A protein built to hold a fatty molecule poses a mixed problem of recognition: its partner has to cover aliphatic and aromatic surfaces while accommodating the charged groups scattered among them. The target here is a lipocalin/cytosolic fatty-acid binding domain-containing protein from Ditrysia, and its partner is a 63-residue minibinder. All structures and mutational effects described come from computation, not from experiment.

The target sequence, which may be one domain of the protein, is: MDEFLELKYVLVESENFDDYLTFIGIGYFARKVAINLKPVQSLRKNHDGTYSFDFTSSVTSYTITFTPGVEFEEVKPDGVKAKSIITFEGNKMIHIQGEQNGTTSEHVREFYEDQLIVTTTANGFDKTAIRKYQRIY

The starting binder is: QPPADADADFGLMLQRRLERIEGATIELDPANNRVTVYFRSEDAFRRYRDILTELGVDVVLVQ

A model of the two together, with the target as the first chain:
Amino acid sequence: MDEFLELKYVLVESENFDDYLTFIGIGYFARKVAINLKPVQSLRKNHDGTYSFDFTSSVTSYTITFTPGVEFEEVKPDGVKAKSIITFEGNKMIHIQGEQNGTTSEHVREFYEDQLIVTTTANGFDKTAIRKYQRIY
Amino acid sequence: QPPADADADFGLMLQRRLERIEGATIELDPANNRVTVYFRSEDAFRRYRDILTELGVDVVLVQ
Repeated sequence: MDEFLELKYVLVESENFDDYLTFIGIGYFARKVAINLKPVQSLRKNHDGTYSFDFTSSVTSYTITFTPGVEFEEVKPDGVKAKSIITFEGNKMIHIQGEQNGTTSEHVREFYEDQLIVTTTANGFDKTAIRKYQRIY
Repeated sequence: QPPADADADFGLMLQRRLERIEGATIELDPANNRVTVYFRSEDAFRRYRDILTELGVDVVLVQ
């Protein structure tokens, strides 16, 4: 994982992401906004051994700070709290998240030198959502 | 990018803000993959035009 720290990746392709958002109960307006957000993602390691995952766009920025394997709360942009756990496995960052509708989602981020691939699954969802990010040099 | 649902949360917050603007109307047209926001307030129109356009939302000032 260390070789991917501080690399920046921007969204270039998505598949089934609208279907995933529909499954978790997101309305059409919010889905249209979400599909058009193209934030830059970056992972950094803090000197205290925690990690920070940064999301930056023209309209918002958001950071998740976590200890691998330790459950934490995320404060979403609207102030709603969620429970998450993040683990590392090779070049993968595995994020398990509780959704507001009671569903558990899994987001698997696979880091490569030139791209980042995010695969999203959830209990009861009959598809896999895939989002591909290109590295910014 | 935030976890997949965080982008949707921003969209929900934006929708609620627009719904609180007097004279503003959100028109959904999923069949044509289109969303339009109509404003009666010129101040609200100018405040939201650039951000909504960037997000693929059409914006109209109604006089």

In the starting model, the binder's opening loop and first helix reach target residues including Phe55, Lys76 and Arg131. Its strands lie against the target helix bearing Tyr28 and Phe29, and its second helix meets target Val33, Asn36 and Leu37. Each step makes one mutation in the baseline, the best design up to that point.

The first step is L55K, in the binder's second helix, and the modelled interface deteriorates. Leu55 rests against target Val33 and Leu37 and has a backbone hydrogen bond with Asn36. Lysine keeps that bond and the Leu37 contact but loses Val33, while binder Val57 gains target Phe29. A charged side chain probably suits this aliphatic patch less well.

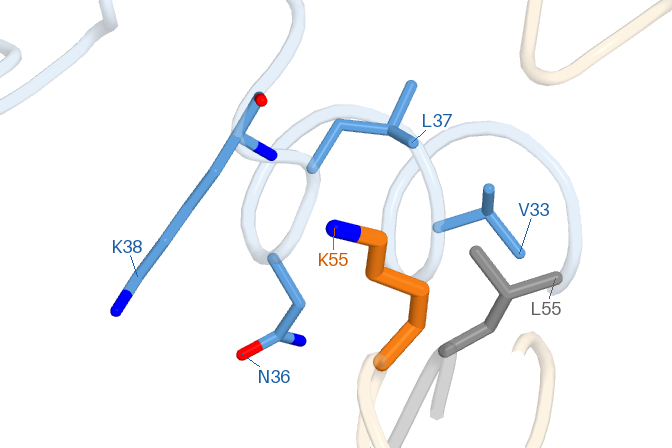
L55K, with the old side chain in gray, the new one in orange, and target Val33, Asn36, Leu37 and Lys38 in blue. In every panel, a dashed line is a polar contact in that particular model; the text follows the consensus of the predictions, so the two can differ.

With I26M, in the binder's first strand, the modelled interface is essentially unchanged. Isoleucine and methionine both lean on target Phe29, which binder Val57 now touches too. The ring appears to accept either a branched or a flexible hydrophobic neighbour, and the baseline keeps isoleucine.

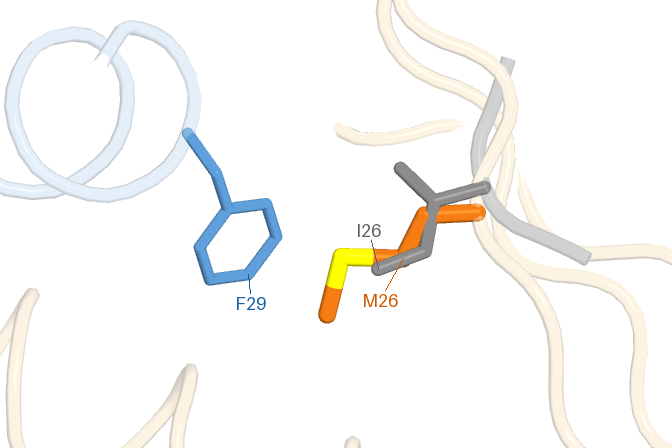
I26M beside target Phe29.

Q1M, at the binder's amino terminus, makes no appreciable difference. Gln1 only grazes the target around Phe53 and Phe55, and methionine merely brushes Lys76. Binder Arg16 gains some packing against target Asp78, but neither terminal side chain seems engaged enough to matter.

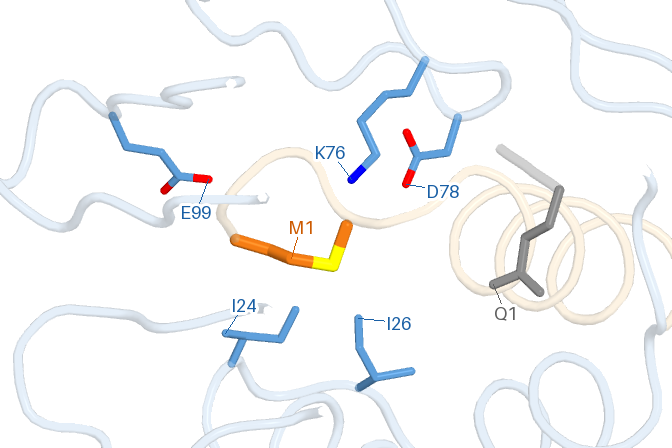
Q1M, with the old binder laid onto the new pose, near target Ile24, Ile26, Lys76, Asp78 and Glu99.

L55V shortens the side chain in the second helix, and the modelled interface improves. Valine has the same target partners as leucine, touching Val33 and Leu37 and keeping the backbone hydrogen bond with Asn36. A compact hydrophobic group may fit more comfortably, although the contacts alone do not explain the gain. This variant becomes the baseline.

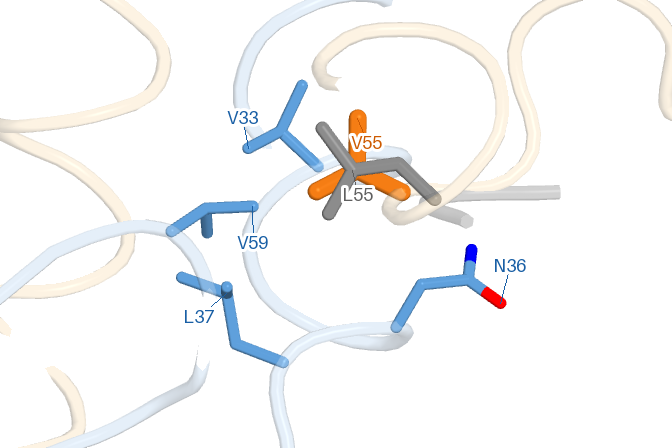
L55V among target Val33, Asn36, Leu37 and Val59.

After V35S, in the binder's second strand, the modelled interface deteriorates sharply. Val35 nestles against target Tyr28, Phe29 and Lys32, and serine offers less nonpolar surface. The variant cannot be placed reliably on the target, however, so its contacts and the cause of the decline remain uncertain.

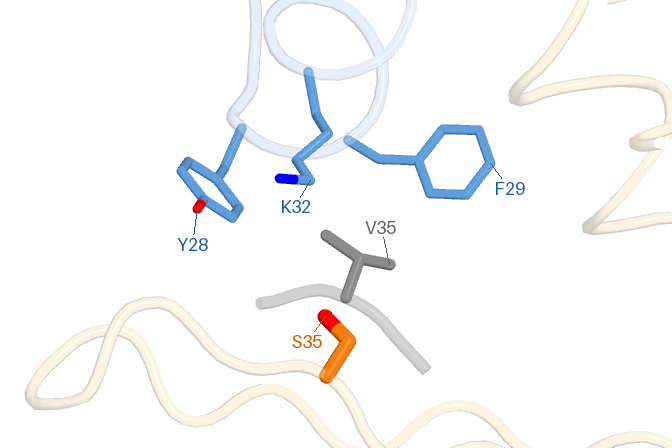
V35S, with the variant laid onto the earlier design's pose, beside target Tyr28, Phe29 and Lys32.

P2F changes the binder's opening loop, and the modelled interface deteriorates greatly. In the baseline, Pro2 lies against target His95 and His107. Phenylalanine instead meets target Phe53, Phe55 and Arg109, and binder Ala4 gains a backbone hydrogen bond with His107. The added bulk, or the loss of proline's backbone restraint, may cost more than these contacts return.

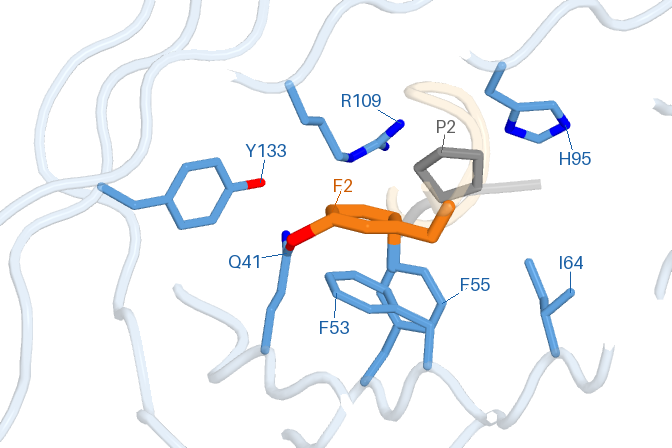
P2F with surrounding target residues, including Phe53, Phe55, His95 and Arg109.

In the first helix, Q15I brings a large deterioration of the modelled interface. Both side chains touch target Phe29, and the variant even adds a salt bridge from binder Asp7 to target Arg131 and a contact from binder Leu14 to target Val33. The contacts do not account for the result, though a β-branched residue may sit poorly at this point in the helix.

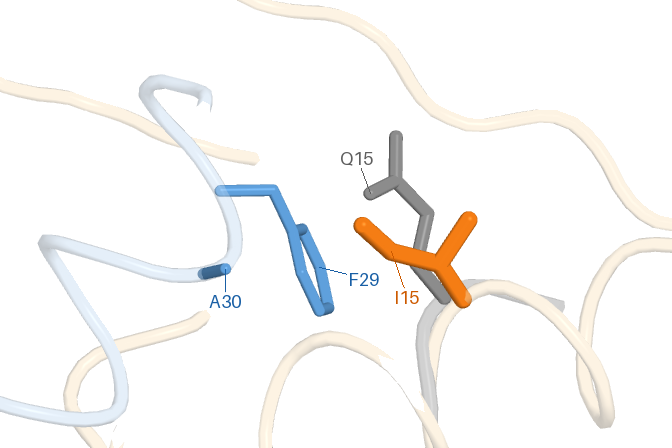
Q15I next to target Phe29 and Ala30.

V35W puts a large aromatic group on the second strand, and the modelled interface deteriorates severely. Tryptophan retains target Tyr28 and Lys32 but loses Phe29. Nearby, binder Asn33 gives up both its hydrogen bond to Tyr28 and its backbone hydrogen bond with Lys32, suggesting that the indole disturbs the close approach of strand and target helix.

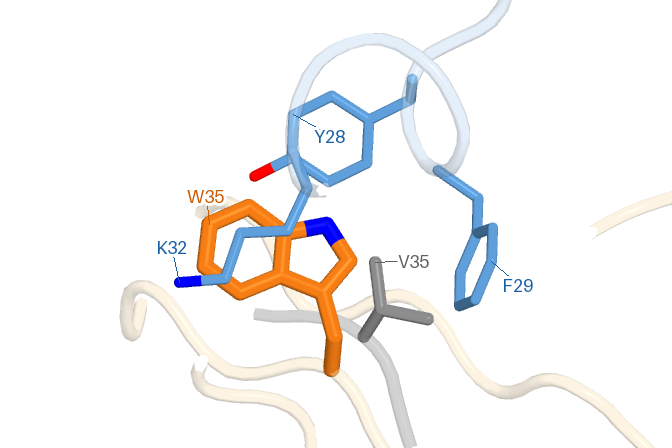
V35W against target Tyr28, Phe29 and Lys32.

When G11V adds a side chain to the first helix, the modelled interface deteriorates steeply. Gly11 makes only glancing contact with target Phe29, Ala30 and Val33, whereas valine presses on Ala30, Val33 and Ala34. The binder shifts, and its Asp7, Phe10 and Leu14 lose target Ala34, Val33 and Phe29, respectively. Glycine's small size probably lets the two helices approach closely.

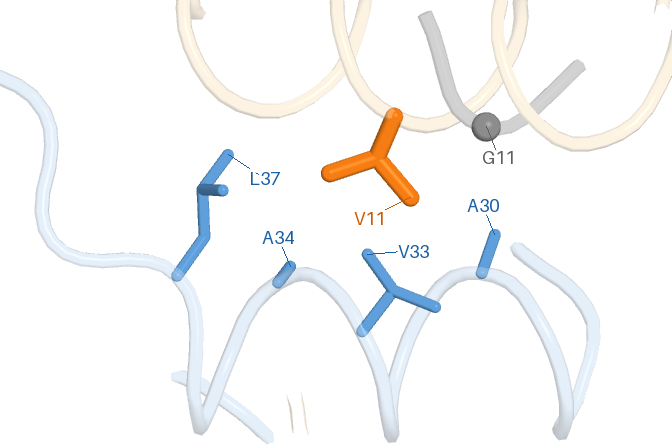
G11V facing target Ala30, Val33, Ala34 and Leu37.

G11I, at the same position, also makes the modelled interface deteriorate greatly. Isoleucine reaches target Ala30, Val33 and Ala34, and binder Asp7, Phe10 and Leu14 lose the same contacts as with valine. Both mutations suggest that a branched side chain here gains its packing at its neighbours' expense.

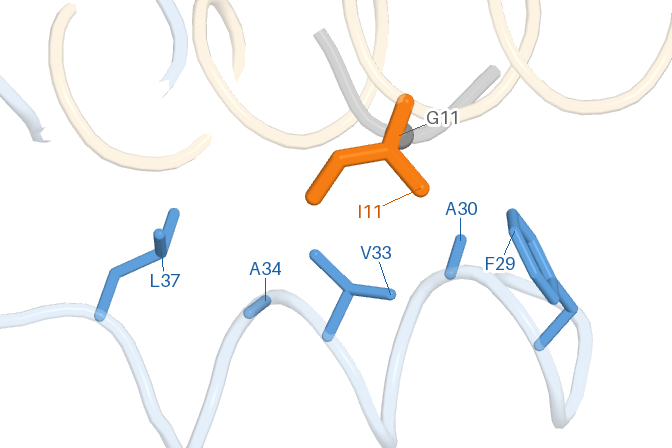
G11I facing target Phe29, Ala30, Val33, Ala34 and Leu37.

D7S removes a charge near the start of the first helix, and the modelled interface improves. Serine lies against target Ala34 and Leu37, as aspartate does, so the differences arise elsewhere. Binder Asp5 gains contact with target Phe17 and a salt bridge with Arg131, while binder Gln1 settles against target Ile26. A small neutral residue may suit the nonpolar surroundings and leave the arginine free to pair with Asp5. The baseline now carries D7S/L55V.

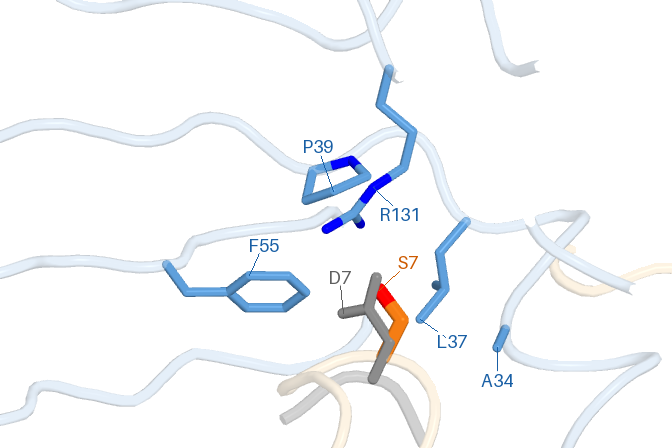
D7S among target Ala34, Leu37, Pro39, Phe55 and Arg131.

V35S, made on this new baseline, leaves the modelled interface about level. Serine keeps target Phe29 and Lys32 but not Tyr28, and the binder repositions. Its Ser7 exchanges target Leu37 for Phe17 and a hydrogen bond to Arg131, its Phe10 picks up Leu37, and its Gln1 and Ala6 lose target Ile26 and Tyr62. The cost of serine at position 35 thus seems to depend on the rest of the binder. Valine stays.

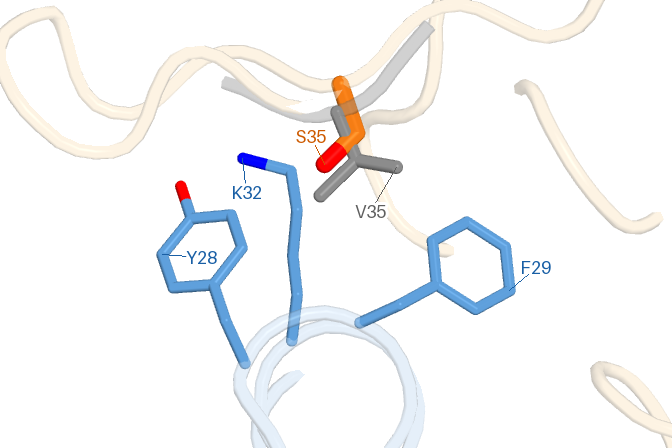
V35S beside target Tyr28, Phe29 and Lys32.

The modelled interface holds steady with Q15E in the first helix. Glutamate touches target Phe29 as glutamine does, though binder Gln1 slips from target Ile26. Set beside Q15I, which was made on an earlier baseline, this hints that a flexible polar side chain suits the position whether or not it is charged.

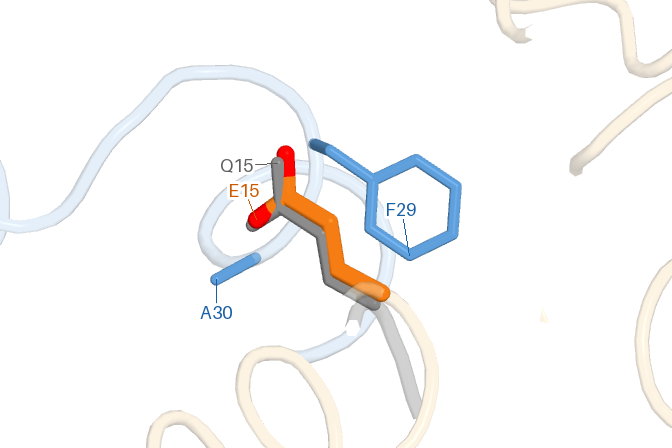
Q15E next to target Phe29 and Ala30.

F10R replaces a ring in the first helix with a cation, and the modelled interface deteriorates heavily. Phe10 covers target Val33, Val59 and Thr60, while arginine lies along Leu37, Thr60 and Tyr62 and hydrogen-bonds to Thr60. Binder Met13 also gains Thr60, but the salt bridge from binder Asp9 to target Lys76 disappears, as does packing by binder Ser7 and Glu54. The hydrogen bond probably cannot repay the cost of placing a charge in largely nonpolar surroundings.

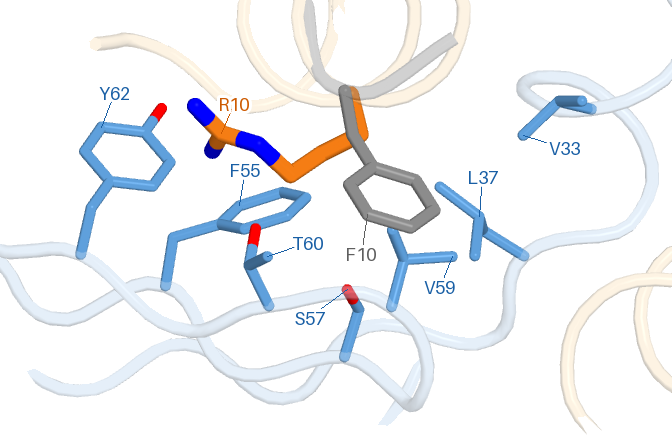
F10R with target residues including Val33, Leu37, Val59, Thr60 and Tyr62.

A6P, at the beginning of the first helix, has little effect on the modelled interface. Proline takes over alanine's contacts with target Phe55 and Tyr62. Binder Ala8 gains target Leu21, and binder Gln1 loses target Ile26. Proline is often tolerated in a helix's first turn, where its missing amide hydrogen is not needed for helical bonding.

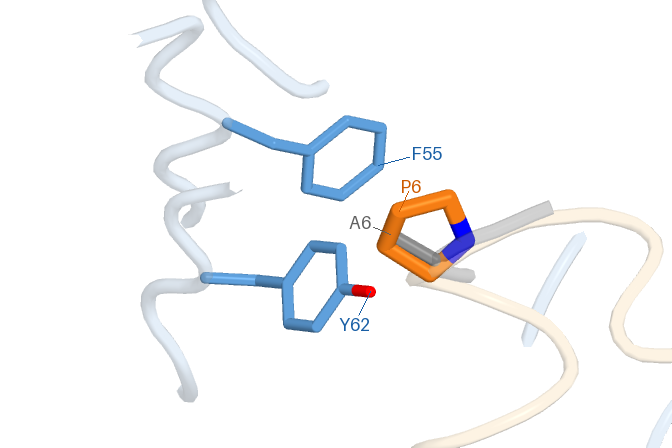
A6P against target Phe55 and Tyr62.

With F10M, the modelled interface remains much as it is. In place of the ring's contacts, methionine touches target Leu37, Phe55, Ser57, Val59 and Thr60, leaving Val33 to binder Leu14. Other contacts trade off, with binder Met13 gaining target Thr60 and binder Glu54 losing target Val59, for example. The contrast with arginine suggests that hydrophobicity matters more here than aromaticity.

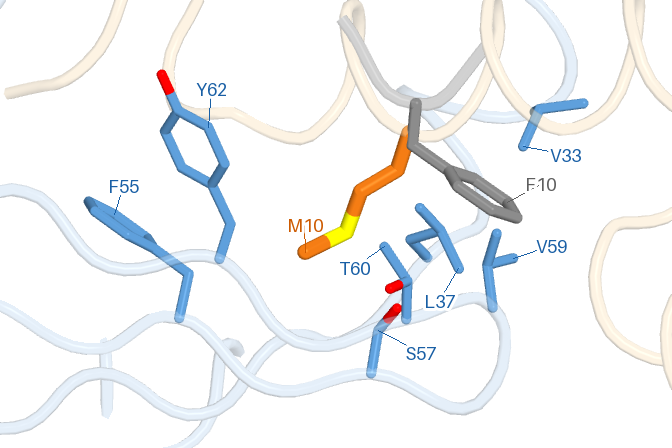
F10M with target residues including Leu37, Phe55, Ser57, Val59 and Thr60.

V55D places a carboxylate in the second helix, and the modelled interface deteriorates. Aspartate keeps target Val33 and the backbone hydrogen bond with Asn36 but loses Leu37. Amid some repacking of the first helix, binder Glu54 also loses its hydrogen bond to target Ser58. Since lysine fares poorly too, this patch appears to disfavor charge of either sign.

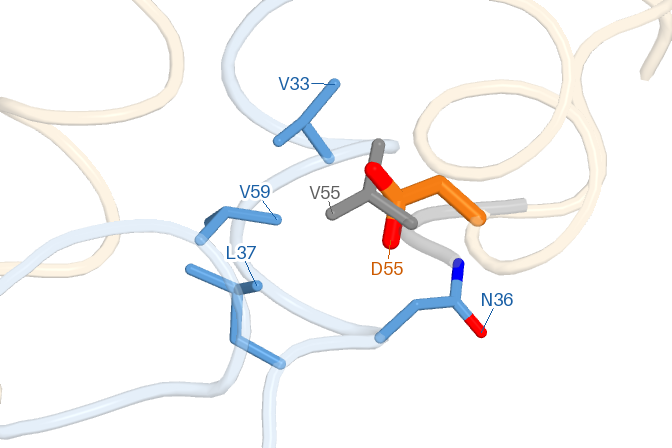
V55D among target Val33, Asn36, Leu37 and Val59.

A6M lengthens the side chain at the head of the first helix, and the modelled interface scarcely changes. Methionine adds target Phe53 to alanine's contacts with Phe55 and Tyr62, while binder Gln1 loses target Ile26. This aromatic region seems to have room for a larger group without rewarding it.

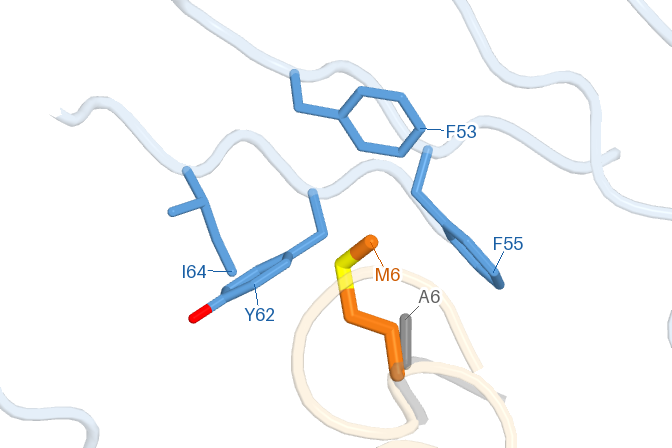
A6M beside target Phe53, Phe55, Tyr62 and Ile64.

The best design overall is D7S/L55V. Its modelled interface is greatly improved over the starting one and is predicted with confidence.

Its sequence is: QPPADASADFGLMLQRRLERIEGATIELDPANNRVTVYFRSEDAFRRYRDILTEVGVDVVLVQ

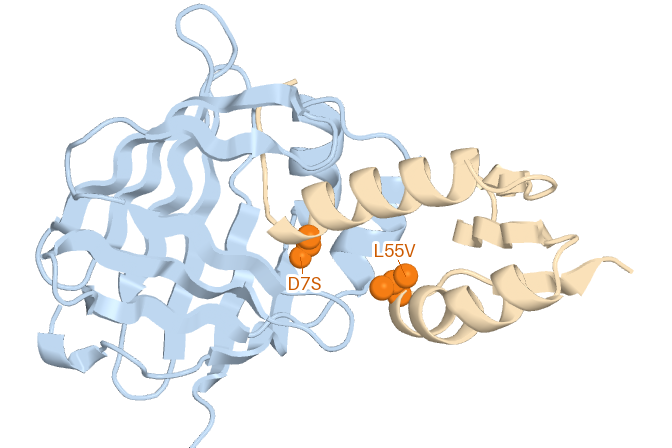
The whole final complex, with the target in pale blue, the binder in pale orange, and the side chains changed by D7S/L55V as orange spheres.

The predictions favor a binder that surrounds target Tyr28 and Phe29 with nonpolar side chains, here Leu14, Leu18, Ile26, Leu28, Val35 and Val57, edged by hydrogen bonds from binder Asn33 and the backbone of Arg34. Binder position 55 does best with a compact hydrophobic residue against target Val33 and Leu37, and position 10 with phenylalanine or methionine against target Val59 and Thr60. At binder position 7, small neutral serine is preferred to aspartate, in a design whose Asp5 and Asp9 pair with target Arg131 and Lys76.

The models also favor keeping the binder's Gly11 and Pro2, along with glutamine or glutamate at position 15. Valine is the dependable choice at 35, where serine is tolerated only alongside D7S, while positions 1, 6 and 26 accept the alternatives tried without benefit. The changes predicted to harm the interface, and so to be avoided, are charge at binder positions 10 and 55, β-branched side chains at 11 and 15, and bulky aromatic rings at 2 and 35.